A phenylalanine in a loop sits at the rim of this binding site, beside a helix rich in basic residues, a short strand and the tail of the chain. The site belongs to the target, UPF0102 protein A2298_04465 from unclassified Gammaproteobacteria. All structures and binding outcomes described here were predictions, with no affinity measurements behind them.

Target sequence: MQTIGSQAESKALAFLKTQGLKLLERNFRCKLGEIDLIMQDKDFTVFVEVKYRKIINFGEPVETVTKSKQRKIIKAATFYLQQKDLFDKVPCRFDVVGILDDGQINWIKDAFIMG

Starting minibinder, 94 residues: MSLEGFSPAELAREIAKRLSSSEDGLEEATEIIKEIFKKFSEVLKKVNAENVIELIREFRNDPDFLTLYLYMVLQRLAKDPEVYKEVIKEVEKL

Structure prediction before any mutation:
Amino acid sequence: MQTIGSQAESKALAFLKTQGLKLLERNFRCKLGEIDLIMQDKDFTVFVEVKYRKIINFGEPVETVTKSKQRKIIKAATFYLQQKDLFDKVPCRFDVVGILDDGQINWIKDAFIMG
Amino acid sequence: MSLEGFSPAELAREIAKRLSSSEDGLEEATEIIKEIFKKFSEVLKKVNAENVIELIREFRNDPDFLTLYLYMVLQRLAKDPEVYKEVIKEVEKL
């Protein structure tokens, strides 16, 4: 049995695979935080936060990640890269994938540095 | 000190180090970031300058965090060698 969050992660993963990304790891957890999906996009290591949202507000950014959550994700990514001996060695980015309750998918690349 | 030839990762680490070693480093970094964004506003319009400044202010004493965050920003700037060359010149002021 899958939770709503697990269903959203599975949908996001399937979508990202159709976009050419390959799964490296799912549900990475460490003391400093957790990362929903870690993907490969060409030479980039991509850390993905998946958010499930109801469609309530047209035109609003759906995939806001709080600064507190961003900090935890970045710390977990640092640990992941260090553990794999990849820190400084691969380009990386942080993406957000919003899964709306009607099935729409909103993919924001480089979400933590975009304004 | 000359930072010519530094990779984005090396530059990110050097910036994080300088921010932790100087009481005036945050003010200097803020001005450098503003000047870079002013000079390269069209290249950088997708990057939120205020967010970068805010993170540096909040995490100046966490150099691993700053290094990874700055590395991500610098990777984007390094895609244009002329932009990156100017970024290095500005960072040398720090």

In the starting model, the binder's fourth helix lay against that phenylalanine, Phe87, and against the target's helix and strand. Its third helix faced target Lys67 and Arg71, and the preceding loop formed backbone hydrogen bonds with the target's tail. Each variant was built from, and compared with, the best design so far, called the current lead.

The binder mutation Glu54Asp was predicted to be tolerated, and the starting design remained the current lead. On the third helix, glutamate had both rested against target Lys67 and formed a salt bridge with it. The shorter aspartate kept only the bridge, suggesting that the extra packing mattered little.

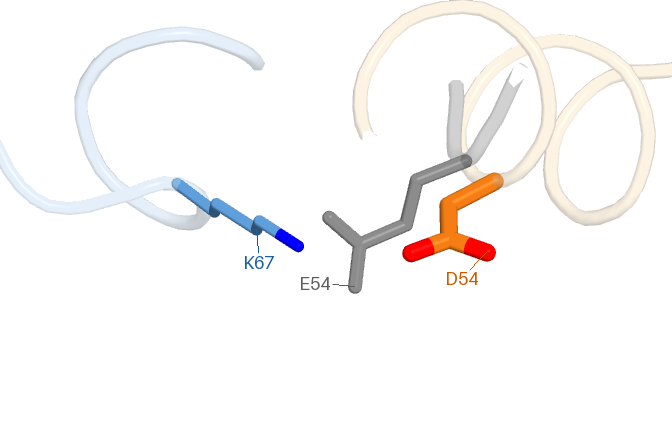
Glu54Asp beside target Lys67, with the old side chain in gray, the new one in orange and target residues in blue. Each close-up shows one of several predicted models, with close polar atoms joined by dashes; the text follows the consensus of the predictions, so the two can differ.

Arg13Ala + Arg76Asn was predicted to destabilize the complex. Binder Arg13, on the first helix, had paired with target Asp88, while Arg76, on the fourth, had paired with target Asp110 and touched Ile113. The variant could not be placed reliably, and removing either positive charge might have been responsible.

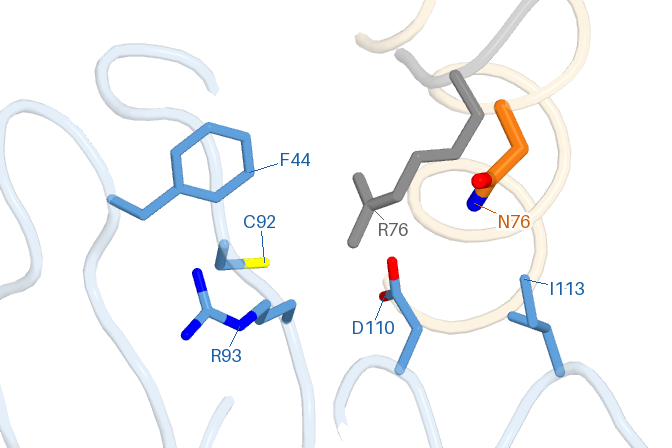
Arg76Asn with target Phe44, Cys92, Arg93, Asp110 and Ile113.

Glu58Asn was expected to be a weaker binder. This third-helix glutamate had lain against target Arg71 in a salt bridge. No dependable binding geometry emerged for asparagine, which is shorter and neutral and may have been unable to engage the arginine.

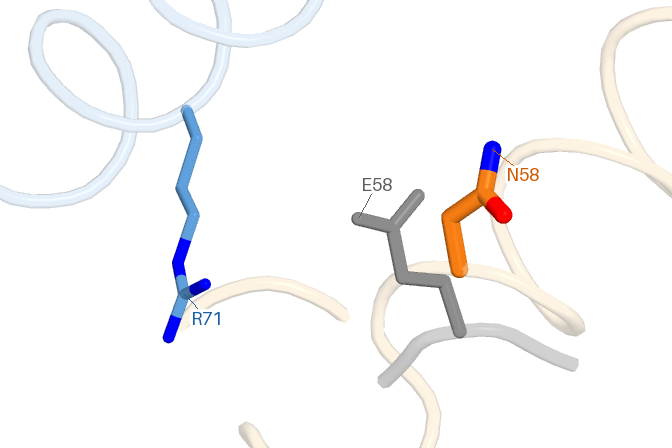
Glu58Asn beside target Arg71.

With Asp64Asn + Met72Trp, the modelled interface deteriorated. On the binder's fourth helix, Asp64 had only grazed target Thr78 and Gln82, whereas Met72 had nestled against Cys92 and Phe94 of the target's strand. A rigid indole might have crowded that spot, but the pose was uncertain and the two effects could not be separated.

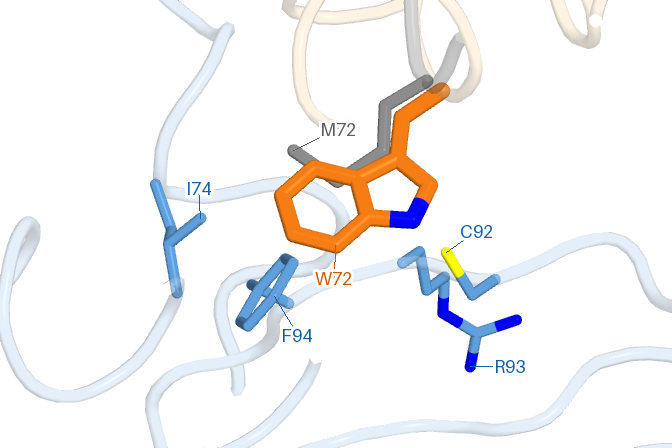
Met72Trp laid onto the earlier design's pose, with target Ile74, Cys92, Arg93 and Phe94.

Tyr69Trp + Met72Thr was predicted to be damaging. It enlarged the binder ring that had touched target Ile113 and put a short, branched, polar side chain where methionine had reached the strand. Either could have spoiled the fourth helix's fit, though no trustworthy model showed how.

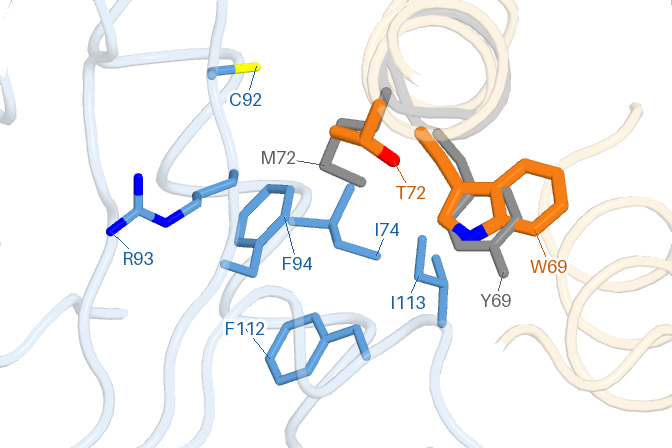
Tyr69Trp + Met72Thr with target Ile74, Cys92, Arg93, Phe94, Phe112 and Ile113.

Asp64Asn + Arg76His left the modelled interface about as good as before and was not kept. Histidine retained the contact with target Ile113 but lost the salt bridge to Asp110. Binder Asn64 met target Phe87, while binder Leu68 lost it. The bridge therefore seemed dispensable, unless the asparagine compensated.

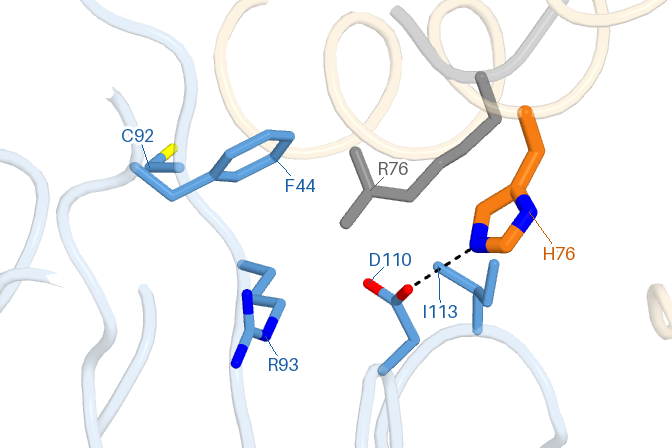
Arg76His with target Phe44, Cys92, Arg93, Asp110 and Ile113.

Glu58Lys + Tyr71Glu was predicted to destabilize the complex. The first mutation put a positive charge where the binder had faced target Arg71. The second replaced a fourth-helix ring that had leaned on target Asp88 and hydrogen-bonded to the Val90 backbone. Like charges may have repelled at either site, but the variant's placement was unresolved.

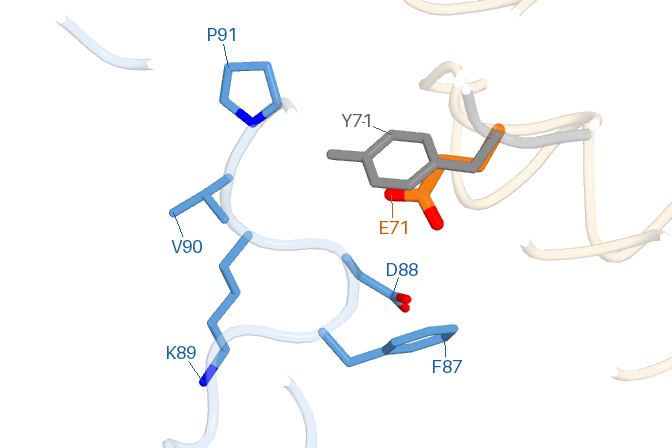
Tyr71Glu laid onto the earlier design's pose, with the target loop from Phe87 to Pro91.

Leu68Ala was expected to give a weaker binder. From the fourth helix, leucine had fitted among target Ala77, Thr78, Leu81 and Phe87. The variant yielded no reliable pose, but alanine's lone methyl group probably left this largely hydrophobic patch poorly covered.

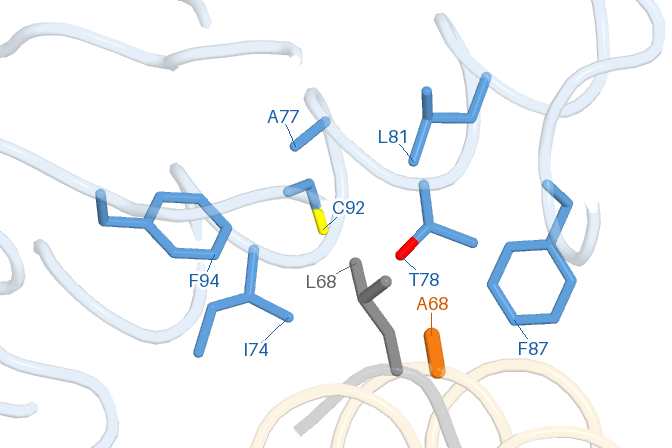
Leu68Ala with target Ile74, Ala77, Thr78, Leu81, Phe87, Cys92 and Phe94.

Asp64Lys was predicted to stabilize the complex greatly and became the current lead. Lysine lay along target Thr78 and Gln82, which aspartate had hardly reached. Elsewhere, binder Asn51 gained a hydrogen bond to target Gln70 and binder Leu55 met target Lys67 and Gln70, while binder Phe65 left target Arg71 and Ile74. A longer, positively charged side chain apparently let the whole binder settle differently.

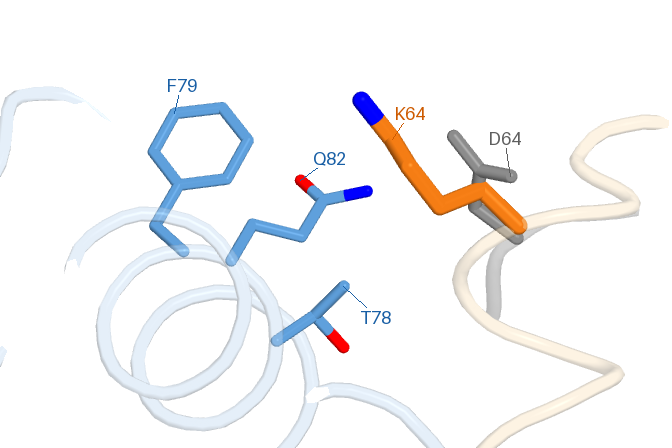
Asp64Lys with target Thr78, Phe79 and Gln82.

On this background, Phe59Tyr was predicted to be severely damaging. The third-helix phenylalanine had sat against target Arg71, Ile74 and Lys75, and tyrosine gave no convincing bound arrangement. Its added hydroxyl may have lacked room or a hydrogen-bond partner between the isoleucine and the nonpolar stems of the basic residues.

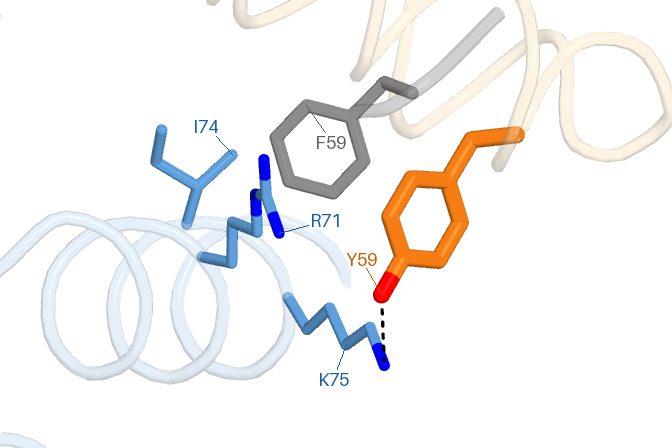
Phe59Tyr with target Arg71, Ile74 and Lys75.

Lys64Glu made the modelled interface deteriorate sharply. Like the original aspartate, glutamate only skimmed target Thr78 and Gln82. Binder Asn51 lost hydrogen bonds to target Lys67 and Gln70, and gains such as a salt bridge from binder Asp62 to target Lys75 did not compensate. With both acids faring far worse than lysine, negative charge seemed ill suited here.

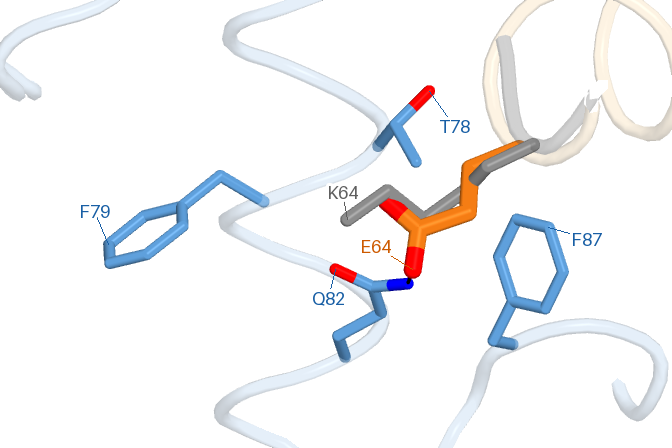
Lys64Glu with target Thr78, Phe79, Gln82 and Phe87.

Thr67Gln was predicted to be advantageous and joined Asp64Lys in the current lead. Both side chains touched target Phe87 from the fourth helix, and binder Lys64 lost its contact with target Gln82, so the contacts did not explain the gain. Glutamine generally suits helices better than threonine, which may have helped.

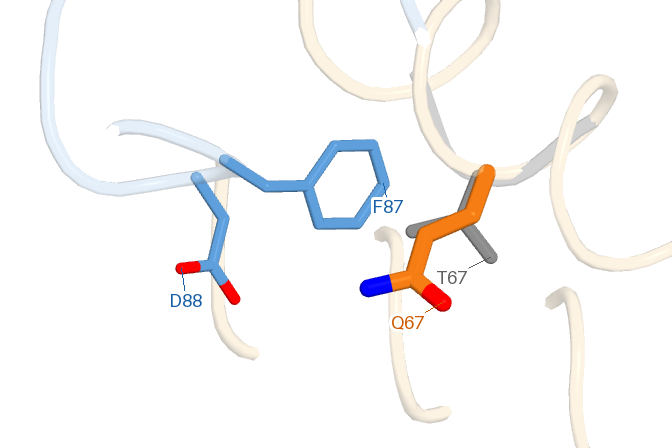
Thr67Gln with target Phe87 and Asp88.

Glu58Val + Phe59Tyr was expected to be a much weaker binder. In the current lead, Glu58 only brushed target Lys67 and Arg71, while binder Phe59 still lay against the target's helix. The variant had no well-defined pose. Because Phe59Tyr had been so costly alone, valine's own effect remained unknown.

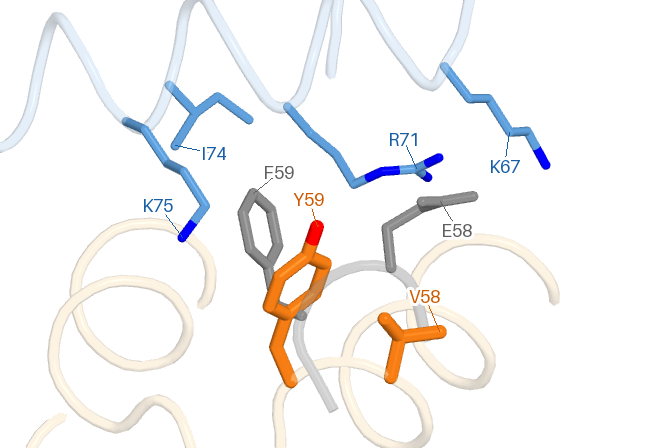
Glu58Val + Phe59Tyr with target Lys67, Arg71, Ile74 and Lys75.

Glu54Ala + Tyr69Phe was predicted to destabilize the complex severely. Alanine removed the acid that had paired with target Lys67. Phenylalanine kept the ring that had touched target Ile74 but lacked the hydroxyl for a hydrogen bond to the Phe112 backbone. Either polar link could have mattered, and the variant's geometry was too uncertain to say more.

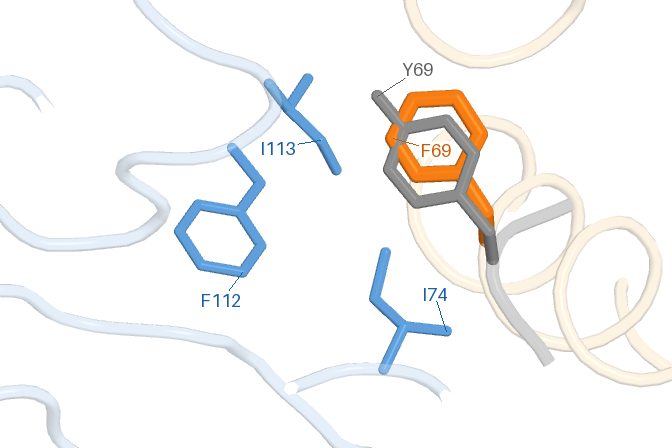
Tyr69Phe laid onto the earlier design's pose, with target Ile74, Phe112 and Ile113.

With Val73Ser, the modelled interface deteriorated greatly. The fourth-helix valine had covered target Ile113, whereas serine touched Met114 instead. Binder Asn48 also lost its backbone hydrogen bond with target Ile113, and a new bond from binder Gln67 to target Asp88 brought no rescue. A nonpolar side chain here probably helped hold the target's tail in place.

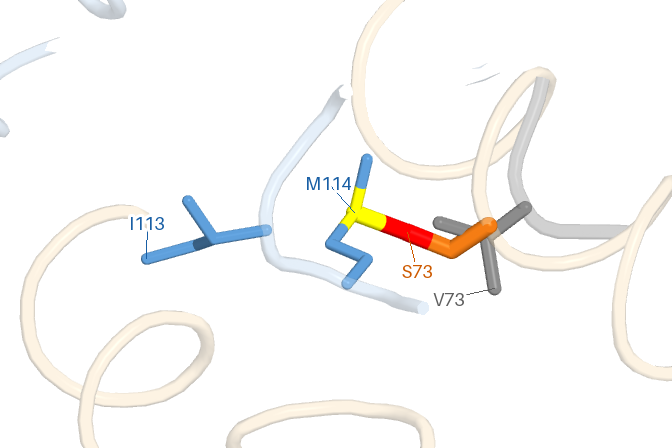
Val73Ser with target Ile113 and Met114.

Met72Tyr was predicted to be highly damaging. Tyrosine kept methionine's contacts with target Cys92, Arg93 and Phe94, and added packing and hydrogen bonds to the backbone at Asp110, Phe112 and Ile113. These gains did not explain the result. Together with the tryptophan and threonine variants, it suggested that the site preferred a long, slim, flexible side chain.

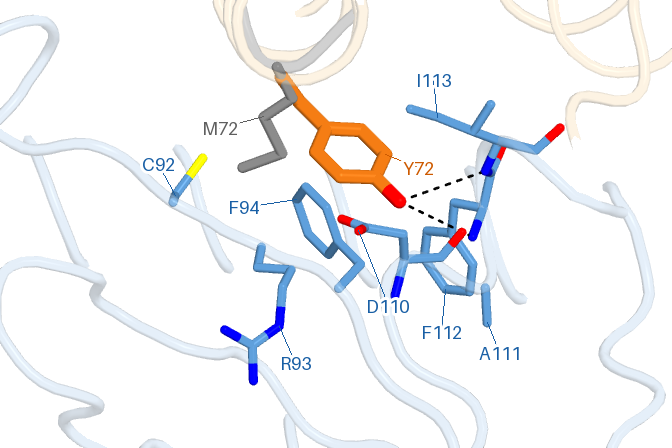
Met72Tyr with target Cys92 to Phe94 and Asp110 to Ile113.

With Glu58Tyr + Phe65Tyr, the modelled interface improved, and both mutations entered the current lead. Binder Tyr58 rested on target Arg71, which glutamate had by then scarcely reached. On the fourth helix, Tyr65 kept contact with target Lys75 and Thr78 but left Leu32. Aromatic rings pair well with arginine and lysine, a plausible reason for the gain, although neither mutation was tested alone.

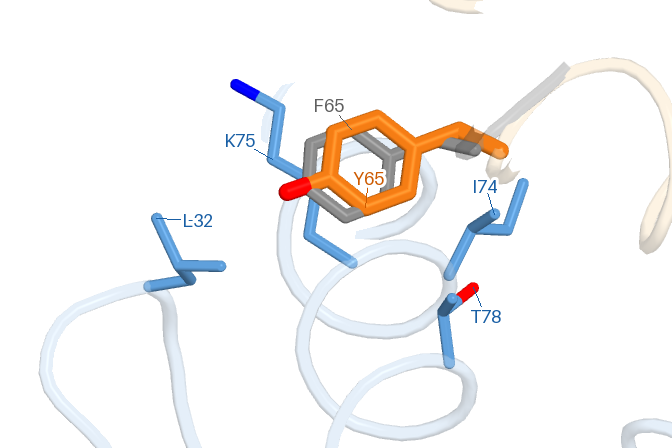
Phe65Tyr with target Leu32, Ile74, Lys75 and Thr78.

Tyr65Leu was expected to be a far weaker binder. Leucine still touched target Lys75 and Thr78, but binder Leu55 lost target Ile74 and binder Met72 lost target Arg93, while other contacts formed. A broad, flat ring, whether phenylalanine or tyrosine, may have supported the interface in a way that leucine could not.

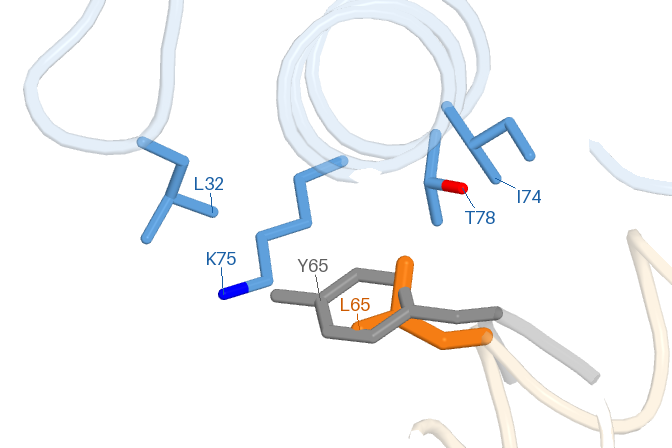
Tyr65Leu with target Leu32, Ile74, Lys75 and Thr78.

Val47Ile was predicted to be tolerated and was not carried forward. In the binder's loop, valine had touched target Met114, and isoleucine reached Ile113 as well. The additional carbon apparently fitted but contributed little.

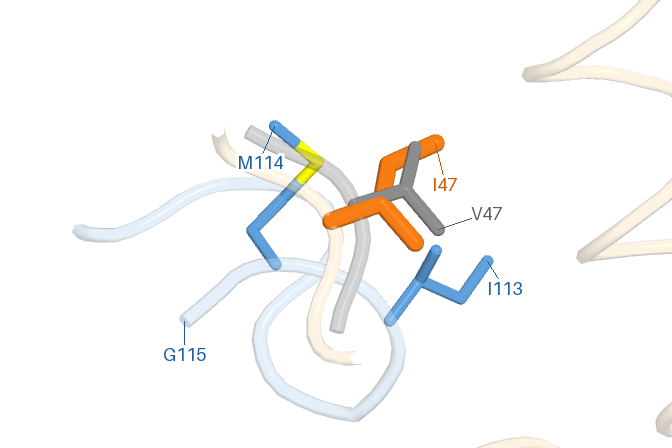
Val47Ile with target Ile113, Met114 and Gly115.

The best design overall carried Glu58Tyr + Asp64Lys + Phe65Tyr + Thr67Gln. Its interface was modelled with confidence, and it was expected to be a much stronger binder than the starting design.

Final sequence: MSLEGFSPAELAREIAKRLSSSEDGLEEATEIIKEIFKKFSEVLKKVNAENVIELIRYFRNDPKYLQLYLYMVLQRLAKDPEVYKEVIKEVEKL

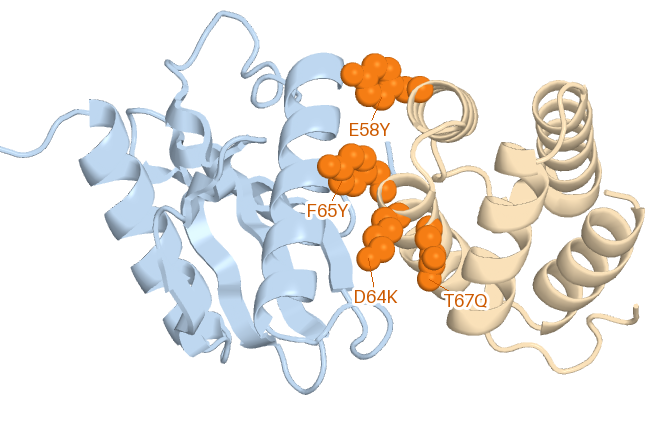
The final complex, with the target in pale blue, the binder in pale orange and side chains that differ from the start as orange spheres.

The predictions favored a binder with a closely fitted nonpolar core. Binder Leu68 covered target Ala77, Thr78 and Leu81, the binder's flexible Met72 followed the target's strand, and binder Val73 met target Ile113. Along the target's basic helix they favored aromatic rings, with tyrosine at binder positions 58 and 65, supported as a pair, and phenylalanine at 59. Beside target Phe87, which both touched in the final model, they preferred lysine at binder position 64 and glutamine at 67.

Around that core, the favored design kept the backbone hydrogen bonds from binder Lys46 and Asn48 to the target's tail, the bond from binder Tyr69 to target Phe112, and an acid at binder position 54, which ended up paired with target Arg71. On the binder, the predictions argued against an acid at 64, a hydroxyl on the ring at 59, asparagine at 58, loss of the ring at 65, smaller side chains at 68 or 73, and a bulky aromatic at 72, even one that made additional contacts.